The target is the T9SS type A sorting domain-containing protein from Aquiflexum lacus, possibly a single domain of it.

Target sequence: REITMYRELPPGEILIYPNPGREESNILVQLSGPGKVEIRIFDATGRLVYEEKEKQEGSFVRNLDLRGLSAGMYQVIVNSGNEVMTGRLVKEE

Starting minibinder: MEEDVEALIRILREARERIPESDKSYKSFKRALDFLLKILERIPQEDEQMRRAVYMTLRIIGEKLRRNASAFPKEVREEYEALAKRMQ

The two are predicted to dock like this:
């Protein structure tokens, strides 16, 4: 199912919670179907600080351990092959 | 509404207990269940961010219950869907 105004293929949805996070946060992703999912997180300088690839059959939740990250702003990019979603994560200390 | 949250927690725990520990096909389902249970059980906070996370996770778990319908009693999915609808 590929075409639409946006309703036949609604864009993927991402929510990052808690945000700001302290020791942990979670990435909640609504997908339209199965795919190999890549999660990448970049720090404020554009450096990759987290990467994961996992096959998902659909929408999912992924817990993030933030304890190794400096406080600051991060960009989260989720690529499912069919959809690319981005979100901003703020780490607090 | 607190009775609905308590009923939902019971259903989520029952679903979590039914998941085979060795079956990796349930890994994503376990993660979604663990997440929702954690936020529902720990702190009854009423803010928009938490509510959006709860609603989105309710949809995710509903999808996983439907995808795995043969692994759960039909009553589990039906009761879950009724509660989730009332909470939205």
């Amino acid at each position: 199912r590929e075409i639409t105004m946006y309703r036949e293929l609604p864009p993927g949805e991402i929510l990052i919670y808690p945000n700001p996070g302290r020791e942990e946060s979670n990435i909640l992703v609504q997908l339209s179907g199965p795919g190999k999912v890549e999660i990448r997180i970049f720090d404020a300088t554009g450096r990759l600080v987290y990467e994961e690839k996992e096959k998902q059959e659909g929408s999912f939740v992924r817990n993030l351990d933030l304890r190794g990250l400096s406080a600051g702003m991060y960009q989260v990019i989720v690529n499912s092959g069919n959809e690319v979603m981005t979100g901003r994560l703020v780490k607090e200390e | 509404m607190e009775e609905d949250v308590e009923a939902l927690i019971r259903i989520l725990r029952e679903a979590r207990e039914r998941i085979p520990e060795s079956d990796k096909s349930y890994k994503s389902f376990k993660r979604a269940l663990d997440f929702l249970l954690k936020i529902l059980e720990r702190i009854p906070q009423e803010d928009e961010q938490m509510r959006r996370a709860v609603y989105m996770t309710l949809r995710i778990i509903g999808e996983k219950l439907r995808r795995n319908a043969s692994a759960f009693p039909k009553e589990v999915r039906e009761e879950y869907e009724a509660l989730a609808k009332r909470m939205q």

All structures and binding effects described here are computed predictions, not measurements.

## Trial 1

The binder mutations are L8→M in helix 1, away from the interface, and M50→S and T57→L in helix 3. M50 rests on target Y17, while T57 only grazes target L28 and V61.

The variant's predicted affinity is essentially maintained, so the starting design remains the incumbent. S50 hydrogen-bonds to Y17 and L57 packs against L28, but binder S28 and R31 lose polar links to the target, possibly cancelling any benefit.

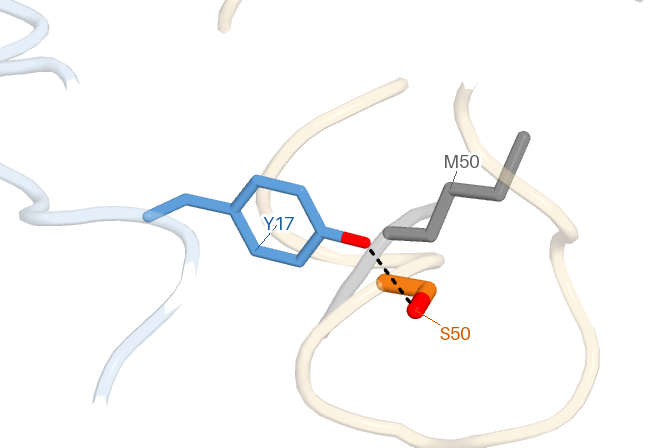
M50→S beside target Y17, with the old side chain gray, the new one orange and target residues blue. Each close-up shows one of several predicted models, with close polar atoms joined by dashes; the text counts only contacts that most of the models share.

## Trial 2

S28→N and R31→E alter helix 2. S28 hydrogen-bonds to target Q56, and R31 forms a salt bridge with target E54 while lying against the like-charged target R62.

When it comes to this pair, predicted binding gets far worse, and it is dropped. The variant has no reliable modelled placement, so contacts cannot show which mutation is responsible.

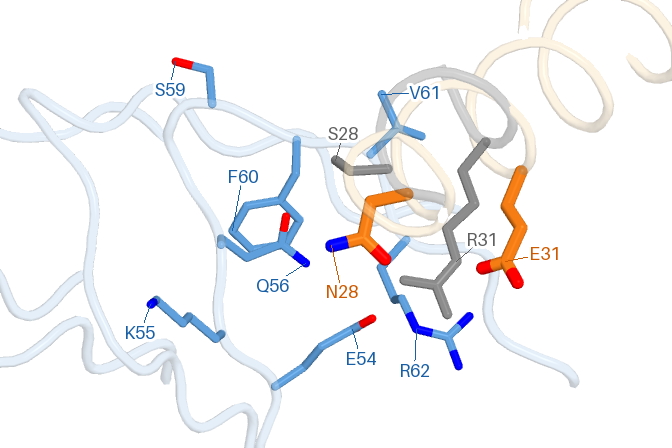
R31→E and S28→N, overlaid on the earlier design's pose, near target E54, Q56 and R62.

## Trial 3

R31→E is now paired with T57→L, changing the arginine between target E54 and R62 and the threonine at the edge of target L28.

The combination is a predicted gain for binding and becomes the incumbent. E31 forms a salt bridge with R62 and hydrogen-bonds to the target's N63 backbone, while L57 packs against L28. Binder S28 switches from target Q56 to the V61 backbone. Turning repulsion into attraction plausibly helps, though neither mutation is tested alone.

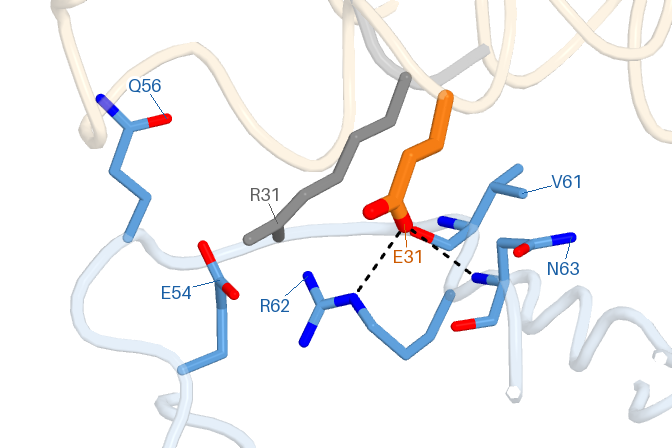
R31→E with target E54, V61, R62 and N63.

## Trial 4

R59→Q, E63→Q and R67→L remove charges from helix 3. R59 pairs with target E13, E63 hydrogen-bonds to target S59, and R67 sits loosely by target E57 and G58.

The variant's predicted affinity decreases, and the incumbent stands. Q63 keeps a bond to S59 and L67 remains peripheral, but Q59 merely brushes target Q30. The missing E13 salt bridge is a likely cost.

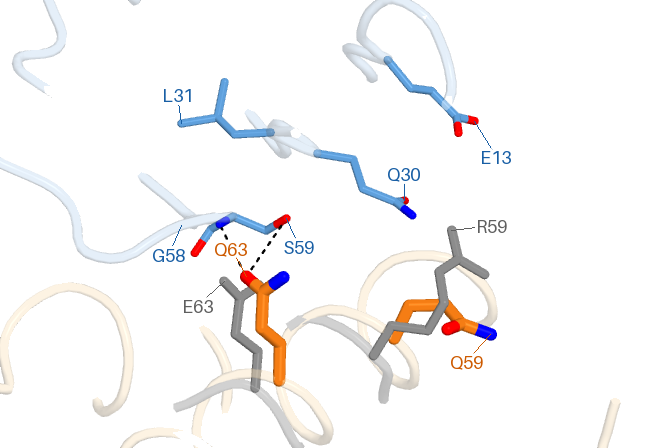
E63→Q and R59→Q near target E13, Q30 and S59.

## Trial 5

F35→V shrinks a helix 2 residue covering target Y17, N26 and L28. K64→A removes a helix 3 side chain that hydrogen-bonds to the target's S59 backbone.

Here predicted binding gets worse, and the pair is set aside. V35 reaches only N26, although binder I39 now meets Y17, and A64 has no lasting contact. Either loss could matter.

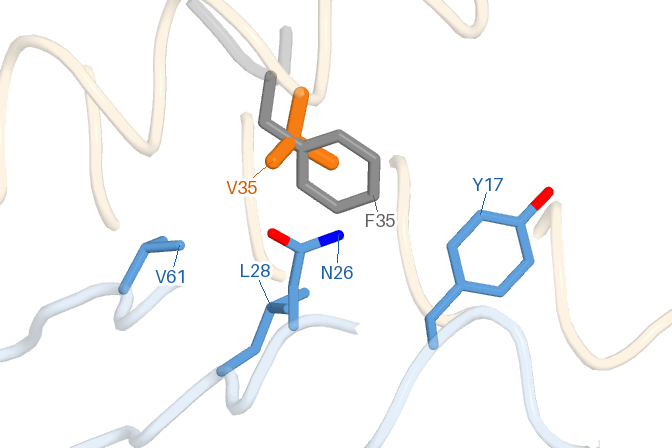
F35→V against target Y17, N26, L28 and V61.

## Trial 6

K64→A, again removing the link to target S59, is combined with E2→R in helix 1, away from the target.

This is a predicted loss for binding and is not kept. Neither new residue engages the target, and binder R59 loses its salt bridge with target E13. Since both variants with A64 decline, the lysine's backbone hydrogen bond probably matters.

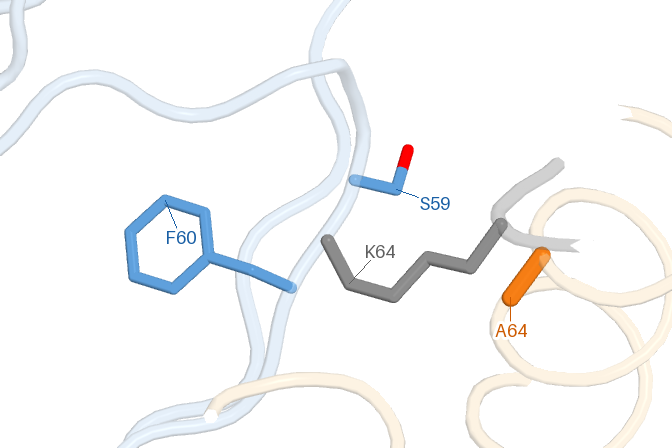
K64→A beside target S59 and F60.

## Trial 7

E2→R is joined by P44→D in a loop and Q49→D in helix 3. Only Q49 touches the target, at Y17.

The variant's predicted affinity is roughly maintained, leaving the incumbent in place. D49 still lies against Y17, and the other new residues stay clear of the target. The neutral result with R2 present further implicates A64 in trial 6.

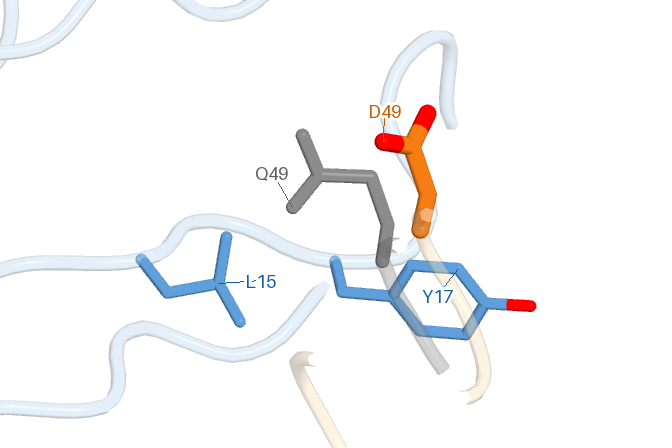
Q49→D near target L15 and Y17.

## Trial 8

The mutations are E31→Y, M56→I and L57→V. E31 pairs with target R62. In helix 3, M56 spans target E13, L15, L28, V29 and Q30, and L57 touches L28.

With these, predicted binding gets much worse, and none is kept. Y31 hydrogen-bonds to R62 but cannot pair with its charge. V57 retains L28, while I56 touches target L9, L15 and L28, giving up E13, V29 and Q30. The R59 bridge to target E13 also disappears. Lost charge pairing and a poorer fit for branched isoleucine may both contribute.

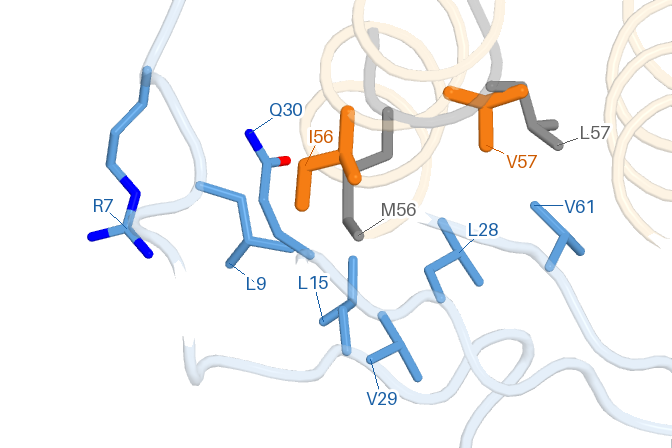
M56→I and L57→V among target L9, L15, L28, V29 and Q30.

## Trial 9

F35→V, Q49→D and M50→S all replace residues touching target Y17. F35 also covers target N26 and L28.

The set is a predicted gain for binding and becomes the incumbent. S50 hydrogen-bonds to Y17, D49 and binder I39 pack against its ring, and V35 contacts N26. Each mutation appeared earlier in a neutral or weaker variant, so they may work together: smaller side chains could let the tyrosine settle in while serine satisfies its polar group.

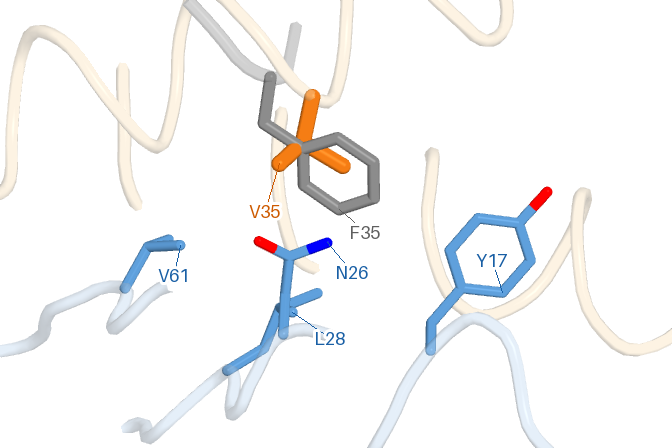
F35→V with target Y17, N26, L28 and V61.

## Trial 10

R59→Y, I60→V and K64→Y alter helix 3. R59 bonds to target E13 and Q30, I60 rests on target S59 and V61, and K64 bonds to the S59 backbone.

The variant's predicted affinity decreases, so the incumbent stays. The binder shifts, with Y59 against Q30 and S59, V60 against target L28, S59 and F60, and Y64 bonded to the V61 backbone. The new packing apparently fails to repay the lost polar links, including that of binder S28 to V61.

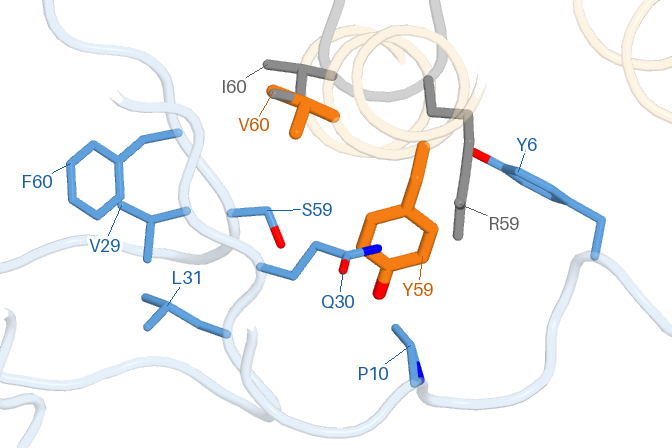
I60→V and R59→Y near target Q30, S59 and F60.

## Trial 11

A53→L, M56→I and R59→L also fall in helix 3. A53 sits against target Y17, M56 spans target E13 and L28 through Q30, and R59 bonds to E13 and Q30.

In this case predicted binding gets far worse, and the set is discarded. L53 reaches target L15, Y17 and L28, but neither I56 nor L59 holds E13. The binder moves, losing the S28 bond to target V61. Added bulk at position 53 may push it out of place.

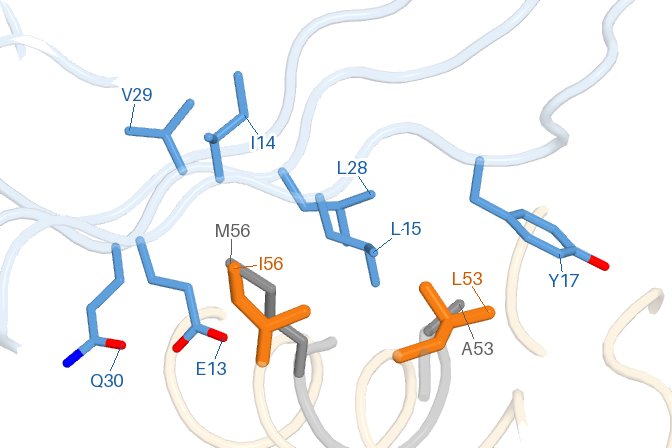
M56→I and A53→L against target E13, L15, Y17 and L28.

## Trial 12

R59→K, I60→V and K64→W revisit the residues facing target E13 and Q30, S59 and V61, and the S59 backbone, respectively.

This is a large predicted loss for binding and is not kept. K59 only skims Q30, V60 trades V61 for target F60, and W64 finds no stable partner. Positive charge alone seems insufficient at position 59, perhaps because lysine lacks arginine's reach and hydrogen-bonding geometry.

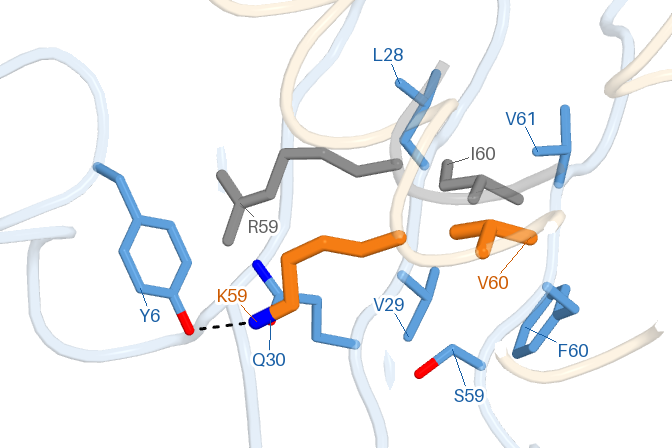
I60→V and R59→K near target Q30, S59, F60 and V61.

## Trial 13

The mutations are K38→H in helix 2, with M56→Y and E63→R. K38 pairs with target E24, M56 spans target E13 and L28 through Q30, and E63 hydrogen-bonds to target S59.

The variant's predicted affinity decreases sharply, and the incumbent holds. H38 keeps only a hydrogen bond and packing with E24, Y56 bonds to the E13 backbone, and R63 loses the S59 bonds. The binder shifts, possibly to accommodate the tyrosine ring, but the effects cannot be separated.

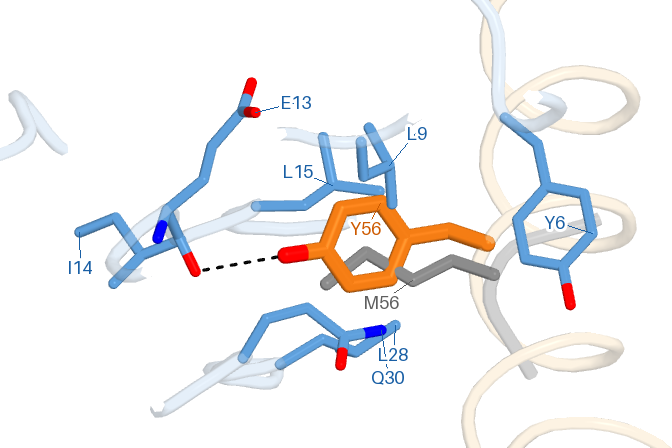
M56→Y among target E13, L15, L28 and Q30.

## Trial 14

E2→R and L8→M change helix 1 residues that make no consistent contact with the target.

For this pair, predicted binding gets worse, and it is dropped. Both positions remain off the interface, yet binder S28 loses packing with target F60, and binder I60 with target V61. The contacts do not explain how.

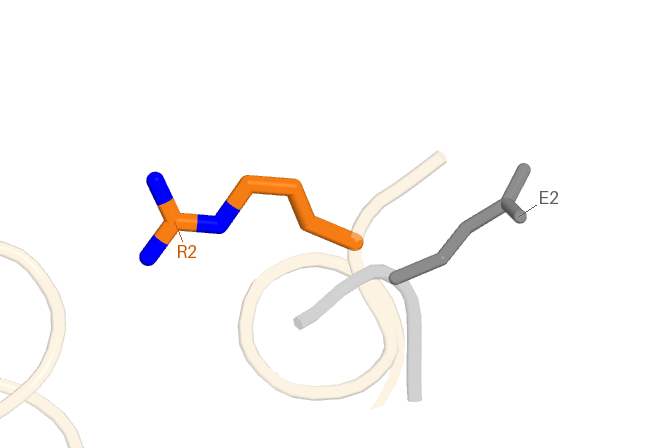
E2→R, with no target residue close enough to draw.

## Trial 15

L33→V in helix 2 and A71→L in helix 3 likewise replace residues outside the interface.

The pair is predicted to be about binding-neutral, and the incumbent remains. Neither new side chain reaches the target. Binder E63 gains a hydrogen bond to target Q30 without apparent benefit.

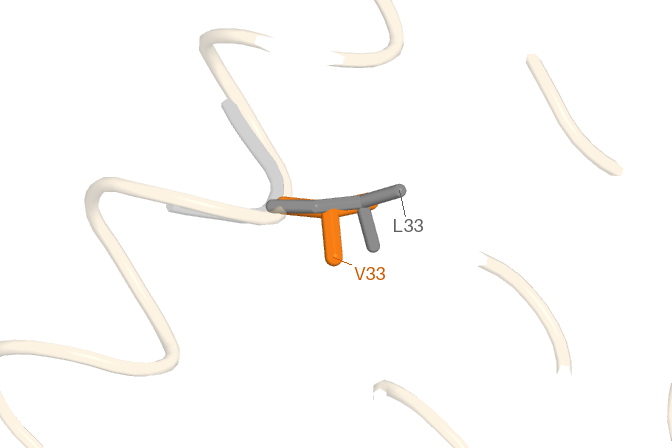
L33→V, with no target residue near enough to show.

## Trial 16

S28→N is combined with Q45→A, at a loop position clear of the target. S28 lies against target F60 and hydrogen-bonds to the target's V61 backbone.

The variant's predicted affinity decreases, and it is not adopted. N28 keeps F60 but bonds to target Q56 instead of V61. Together with trial 2, this suggests that the shorter serine fits better beside the target's strand.

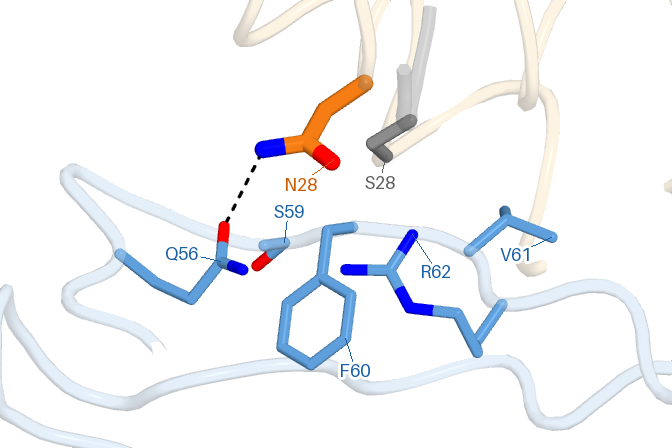
S28→N near target Q56, F60 and V61.

## What the target wants

The best design comes from trial 9. It carries R31→E, F35→V, Q49→D, M50→S and T57→L, and is predicted to bind far better than the start, with a confidently modelled interface.

Final sequence: MEEDVEALIRILREARERIPESDKSYKSFKEALDVLLKILERIPQEDEDSRRAVYMLLRIIGEKLRRNASAFPKEVREEYEALAKRMQ

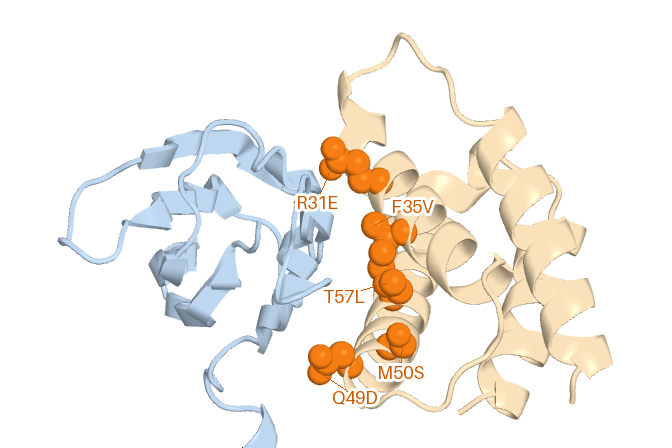
The final complex, with the target pale blue, the binder pale orange and side chains that differ from the start as orange spheres.

The predictions favor binder helices 2 and 3 lying across the target's strands, though most evidence comes from combined mutations. At the center, they favor flexible M56 and nonpolar L57 and I60, covering target L28 through Q30 and V61. Around target Y17 and N26, they favor compact V35, D49 and A53, with I39 for packing and S50 for a hydrogen bond.

At the edges, the predictions favor complementary charges: binder E31 for target R62, R59 for target E13, and K38 for target E24. They also favor hydrogen bonds to the target's backbone, from binder S28 to V61 and from E63 and K64 to S59.

They argue against asparagine at 28, branched or aromatic replacements at 56, and replacing R59 or K64, and more tentatively against bulk at 53. Extra packing that displaces the binder and breaks its polar links brings no predicted gain.